The target is a lipocalin family protein from Tenuifilum.

Target sequence: MKTAAIKYLMLTVFLFSLSCSEDITTLAEIKEKLIGEWEWVQSEGGLSGTEVLTPETTGIYRYIKFNEKDTVLVWENNENVQTTSYCLQREESILKNRESIILTINYKYFNNNDTIILPMRYIIVKIGRTLILEEDVYDGYKHWYTRL

Starting minibinder sequence: MALESLKRLISGSPDNSRAAAILAELIEEFEDVLKDSSMSKEEKIEQYERLLEEVRELYMRTGGTRDDPFLAFLIKQAKYVFQEIIHKLKKAA

Predicted complex (target, then binder):
Amino acid sequence: MKTAAIKYLMLTVFLFSLSCSEDITTLAEIKEKLIGEWEWVQSEGGLSGTEVLTPETTGIYRYIKFNEKDTVLVWENNENVQTTSYCLQREESILKNRESIILTINYKYFNNNDTIILPMRYIIVKIGRTLILEEDVYDGYKHWYTRL
Amino acid sequence: MALESLKRLISGSPDNSRAAAILAELIEEFEDVLKDSSMSKEEKIEQYERLLEEVRELYMRTGGTRDDPFLAFLIKQAKYVFQEIIHKLKKAA
């Protein structure tokens, strides 16, 4: 009886661990794809839903680097404008009301002697040669990047 | 926490425009609703959605704040924070 109970407990712990490992591995696989450098191609949306922003129309040339140490760096016109943290989570999106892969970037803003953190949530719509990030809000922007 | 970050950004801003004052008022009203223990969940959601619409109207009234990009950024951030709080409240059983 005790030997059989130990076997069932070990099997239950193993099965639970395997399930958690697969969920963690899936986010880790997404993170592996995210790591690297991405060039901003365009953004669409805004309050009107029809605004299109490009490097040509804005004069802004942006690229973003994600590293494995949970750090994201943003350059605009060859100036580093952000060095901050990011995280990936599976949670319900505000915009789509369903479980999504949420990228959160903890943007830093400086106000005199104060450093202020305002997180931004993005739904990862696509990640491959193209990265598509959709702001997890109504009346937000969708952003296209291409892998460098 | 995000609401406090917005208040700190606004209070530290040299922008004394009427729109900035209205935004600060809307954020204070949102915080007052958040803290009001006499309101039901449904009453809070109704007030939050009204306040969110006022932030949207402020953005449209300022012409997307082309003349003041920092104010436009603050209004956008308030919209995002309000939406997140409303979402979390609706999902809390």

All structures and all gains or losses in binding described here are computed predictions, untested by experiment.

## Variant 1: E84->Y

E84, in the binder's fourth helix, rests against target I94. With tyrosine in its place, predicted binding is essentially unchanged. The ring keeps the I94 contact and also reaches target R121, to no evident benefit. The starting design remains the running best.

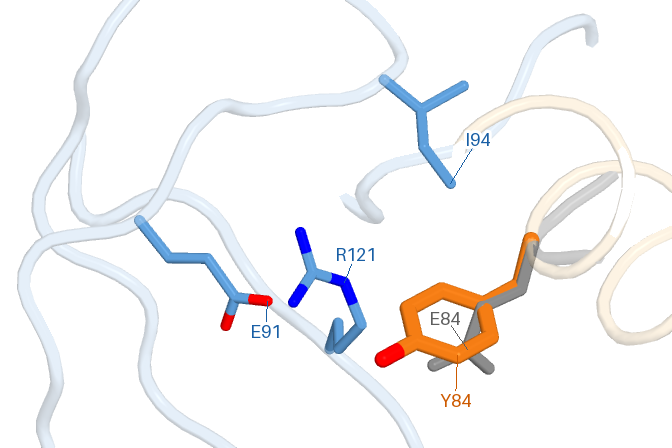
E84->Y beside target E91, I94 and R121, with the old side chain gray, the new one orange and target residues blue. Here and below, any dashes link polar atoms that lie close in one sampled model; the text follows the consensus of the predictions, so the two can differ.

## Variant 2: Y80->K/E84->F

Binder Y80, one turn before E84, lies on target M120 and V137 and hydrogen-bonds to E135, while E84 touches I94. The pair brings a predicted loss. K80 keeps both nonpolar contacts but bonds to the target's P119 backbone instead, and F84 meets I94 and R121. Binder S5 and L6 slip off target L118, suggesting a disturbed first helix, though neither change can be blamed individually.

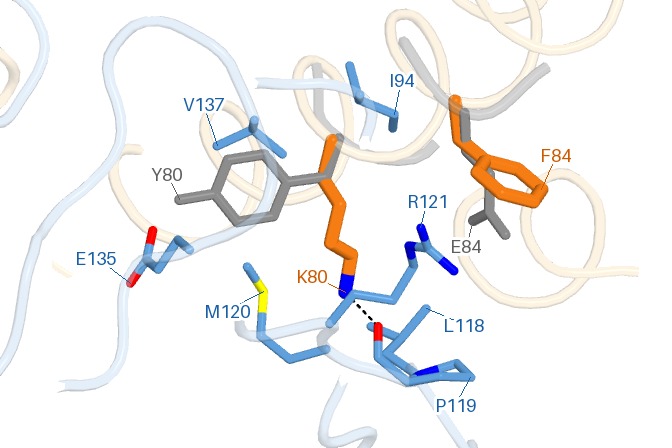
Y80->K/E84->F among target I94, P119, M120, R121, E135 and V137.

## Variant 3: R8->V

In the first helix, R8 forms a salt bridge with target D114, hydrogen-bonds to the T115 backbone and leans on I116. Its own backbone bonds to target N111. Valine gives a predicted loss. The N111 and I116 contacts survive, but a short hydrocarbon cannot replace arginine's charged, hydrogen-donating tip, which probably explains the cost.

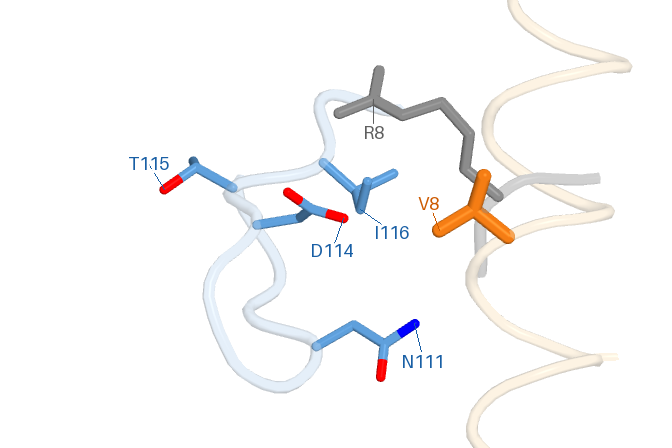
R8->V with target N111, D114, T115 and I116.

## Variant 4: A2->I

A2, near the binder's amino terminus, only grazes target L118. The result is a predicted loss. Isoleucine finds no lasting partner, and binder S5 loses both its hydrogen bond to the target's I117 backbone and its contact with L118. The added bulk may shift the start of the helix.

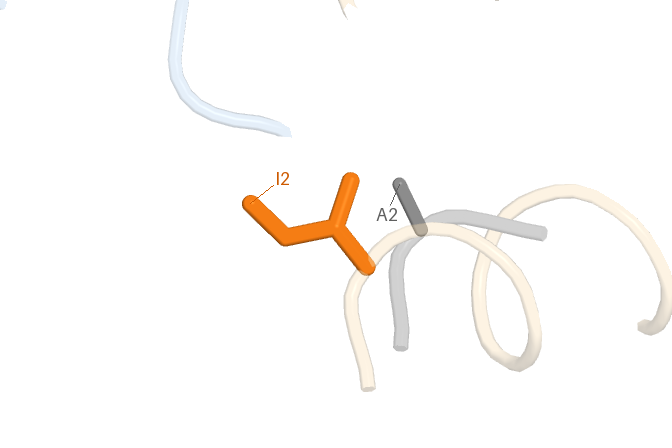
A2->I, with no target residue near enough to be drawn.

## Variant 5: S5->N/E84->Y

Binder S5 bonds to the target's I117 backbone and touches L118, while E84 sits on I94. Predicted binding holds level, so the running best stands. N5 preserves the hydrogen bond and now leans on I116, Y84 again meets I94 and R121, and binder L9 picks up target Y109. Since Y84 alone is neutral, asparagine appears to be an adequate polar substitute for serine.

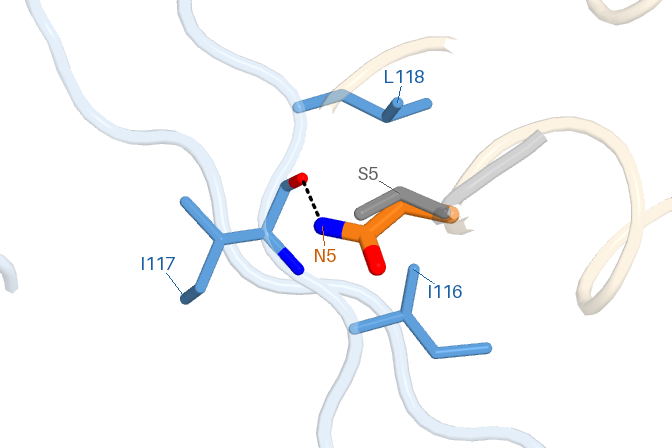
S5->N alongside target I116, I117 and L118.

## Variant 6: L9->M/Y59->V

Binder L9 nestles against target I116 and L118, with its backbone bonded to N111. Y59, in the third helix, covers target L47. A predicted loss follows. M9 retains leucine's contacts and adds Y109, and V59 still touches L47. However, binder S5 lets go of I117 and L118, and R8 leaves I116. Methionine may unsettle its neighbours, but the smaller residue at 59 could also contribute.

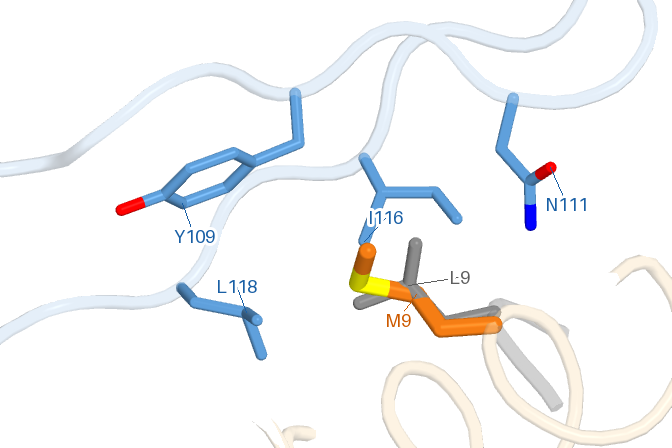
L9->M with target Y109, N111, I116 and L118.

## Variant 7: L6->W/E84->W

Binder L6 contacts target L118, and E84 contacts I94. The double change produces a large predicted loss. The complex cannot be modelled reliably, so there are no new contacts to interpret. Two bulky indole rings may be more than the interface can accommodate.

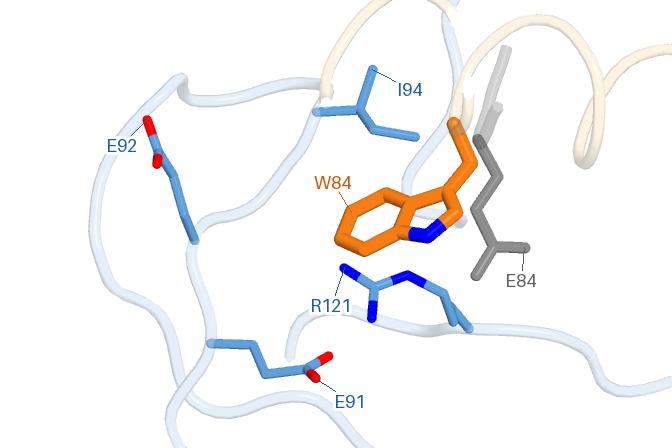
E84->W near target E91, E92, I94 and R121.

## Variant 8: S5->T/Y59->F

Binder S5 engages the target's I117 backbone and L118, and Y59 lies over L47. Conservative as both changes look, the predicted loss is large. T5 stays on L118 without the backbone hydrogen bond, while F59 stays on L47 without a hydroxyl. Threonine's branching may spoil the bonding geometry, but the contacts hardly account for so steep a drop.

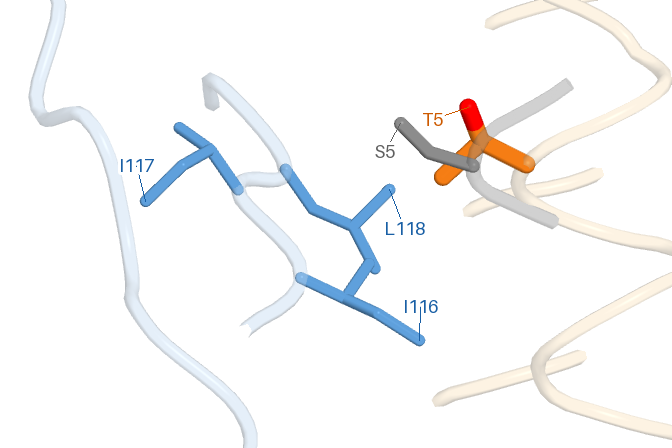
S5->T next to target I116, I117 and L118.

## Variant 9: S5->A/Q77->F

Binder S5 and Q77, from the first and fourth helices, both touch target L118, and S5 also bonds to I117. This variant suffers a large predicted loss. F77 spreads over target L118, P119 and M120, and binder L9 and F70 gain Y109. Yet A5 merely brushes I116, while binder L6 and H87 part from L118 and E92, respectively. The added nonpolar packing seemingly cannot offset what is surrendered.

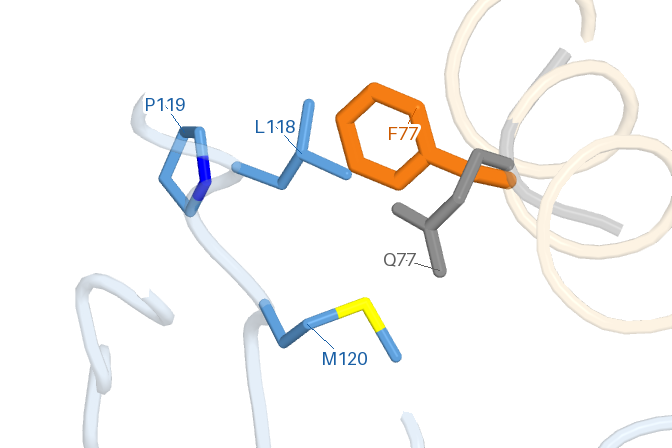
Q77->F against target L118, P119 and M120.

## Variant 10: R8->L/Y80->K

Binder R8 engages target N111, D114, T115 and I116, and Y80 engages M120, E135 and V137. Together the changes cause a large predicted loss. L8 keeps only the backbone bond to N111, and K80 again trades E135 for P119. Binder R56 gains target L47, but S5 detaches and H87 leaves target E92. As with valine, removing arginine's polar contacts is a likely cause, although K80 may share the blame.

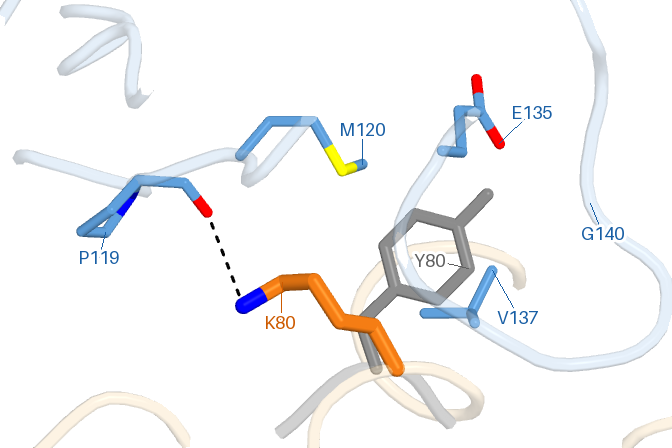
Y80->K with target P119, M120, E135 and V137.

## Variant 11: K76->A/Y80->N

Both binder residues address target E135 from the fourth helix, K76 through a salt bridge and Y80 through a hydrogen bond. Y80 also covers M120 and V137. Here there is a predicted gain, and the variant becomes the running best.

A76 just skims target L47, and N80 retains only V137. Elsewhere, binder R56 gains L47, M60 gains S48, and the backbone of T65 bonds to E51, while L6, Q83 and E84 each shed a packing contact. Smaller side chains may let the third helix and the following loop settle closer to the target. Neither change is tested alone, but the bonds to E135 appear dispensable.

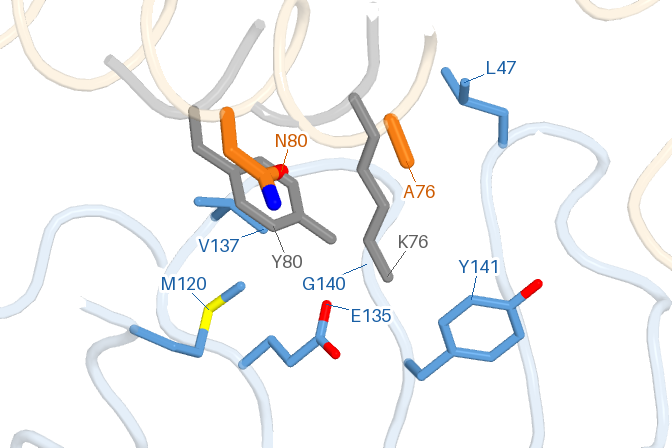
K76->A/Y80->N near target L47, M120, E135 and V137.

## Variant 12: S5->D/G12->A

In the new running best, S5 touches target L118, and G12 lightly approaches N111 and N112. The outcome is a predicted loss. D5 moves to I116, A12 meets N111, and binder F73 gains L118. Meanwhile, binder R8 loses its bond to T115, and T65 releases E51 and L53. A carboxylate beside nonpolar residues may be unfavorable, or the new methyl group may crowd N111.

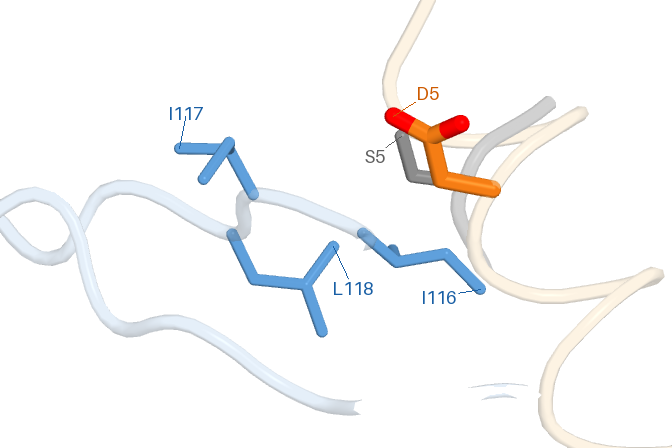
S5->D by target I116, I117 and L118.

## Variant 13: Y59->W/Q83->L

Binder Y59 now hydrogen-bonds to target E51 as well as covering L47. Q83 rests on target Y138 and bonds to its backbone. Replacing both leads to a large predicted loss, with no trustworthy bound arrangement. Leucine's side chain cannot hydrogen-bond, and tryptophan lacks tyrosine's hydroxyl, so the loss of two polar anchors is a plausible explanation.

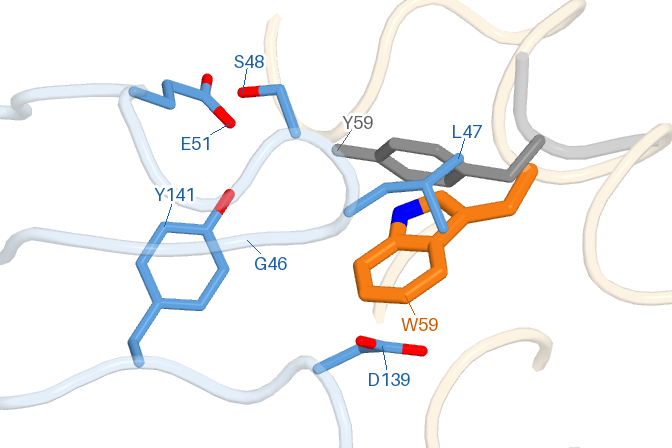
Y59->W near target L47, S48, E51 and D139.

## Variant 14: H87->F

Toward the end of the fourth helix, H87 touches target I94. Phenylalanine delivers a predicted gain and joins A76 and N80 in the running best. Its ring lies across target E92, S93 and I94, and binder K91 gains packing on E92, although the T65 backbone bond to E51 disappears. A larger, less polar ring probably covers this surface better than histidine does.

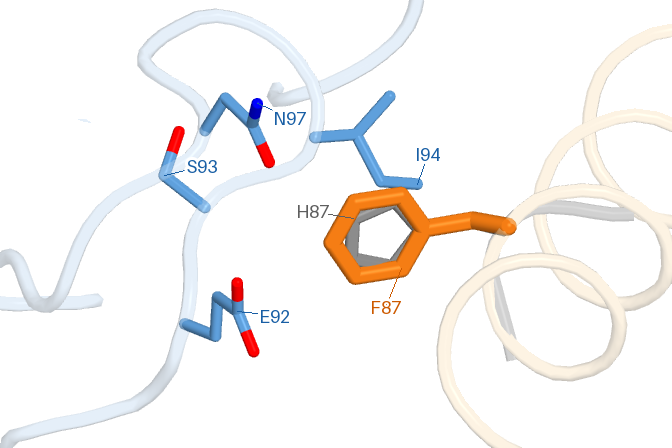
H87->F with target E92, S93, I94 and N97.

## Variant 15: E84->Y

With F87 nearby, binder E84 makes only glancing contact with target I94. Tyrosine yields neither a predicted gain nor a loss, and it is not retained. The ring scarcely reaches I94 and R121, suggesting that this position lies at the margin of the interface.

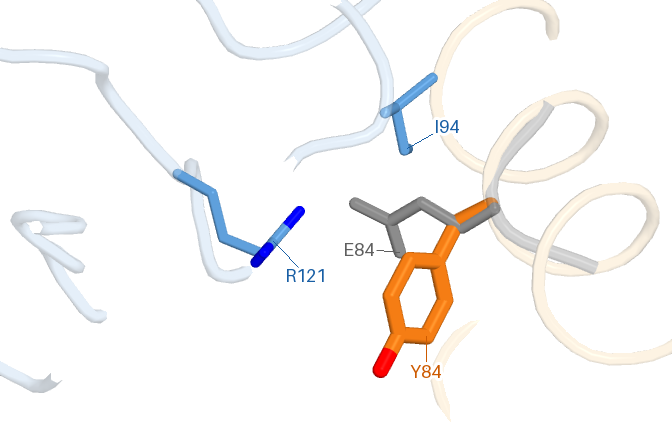
E84->Y close to target I94 and R121.

## Variant 16: R56->P

R56, in the third helix, lies along target L47 and forms a salt bridge with D139. Proline incurs a large predicted loss. It holds neither partner, and binder S5, R8 and M60 lose contacts with target L118, T115 and S48, respectively. Lacking a backbone NH, proline probably distorts the helix in addition to removing the charge.

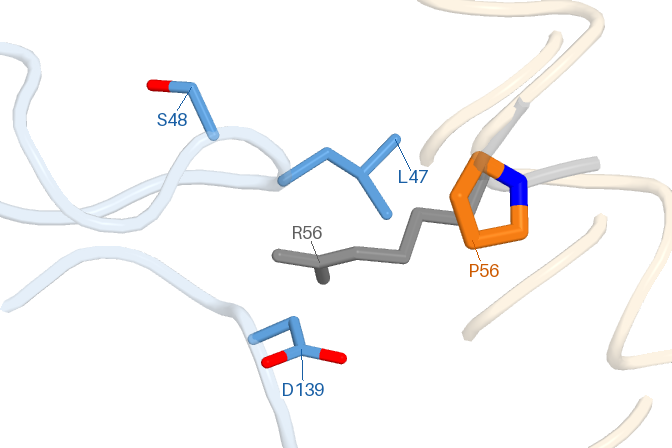
R56->P near target L47, S48 and D139.

## Variant 17: R56->Q

This change again replaces the binder arginine that spans target L47 and D139. It gives a predicted loss, milder than proline's. Glutamine suits a helix and keeps L47, but the salt bridge is gone, and binder T65 and F87 lose target L53 and S93, respectively. Both replacements suggest that the positive charge matters here.

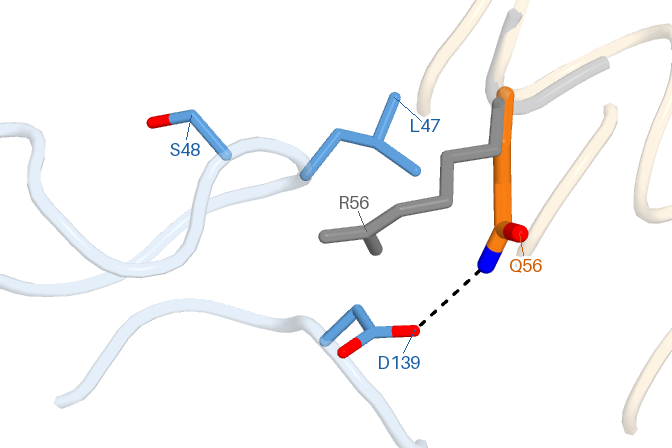
R56->Q beside target L47, S48 and D139.

## What the target favors

The overall best is variant 14, carrying K76->A/Y80->N/H87->F. It has a confidently modelled interface and a large predicted gain over the starting design.

Final sequence: MALESLKRLISGSPDNSRAAAILAELIEEFEDVLKDSSMSKEEKIEQYERLLEEVRELYMRTGGTRDDPFLAFLIAQAKNVFQEIIFKLKKAA

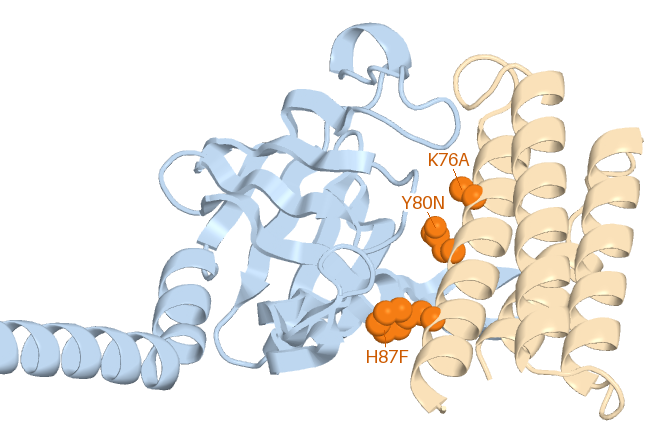
The final complex, with the target pale blue, the binder pale orange and the side chains that differ from the start shown as orange spheres.

The predictions favor arginine at binder positions 8 and 56, facing target D114 and D139, and phenylalanine at 87, over target E92 to I94. They also favor alanine at 76 together with asparagine at 80, even at the expense of bonds to target E135. Serine or asparagine suits position 5, while 84 accepts glutamate or tyrosine about equally.

The modelled interface also relies on binder Y59 and T65 bonding to target E51, K79 and Q83 bonding to the backbone around target Y138, and K91 pairing with target E92. Binder L9, F73 and Q77 supply packing on target I116, Y109 and L118, respectively. These roles are less certain, since none of these residues is changed alone.

The predictions discourage removing either arginine, placing proline at 56, adding isoleucine at 2, and trading polar anchors for nonpolar bulk. Extra local contacts are a poor guide when a change loosens the binder's hold elsewhere, particularly along its first helix.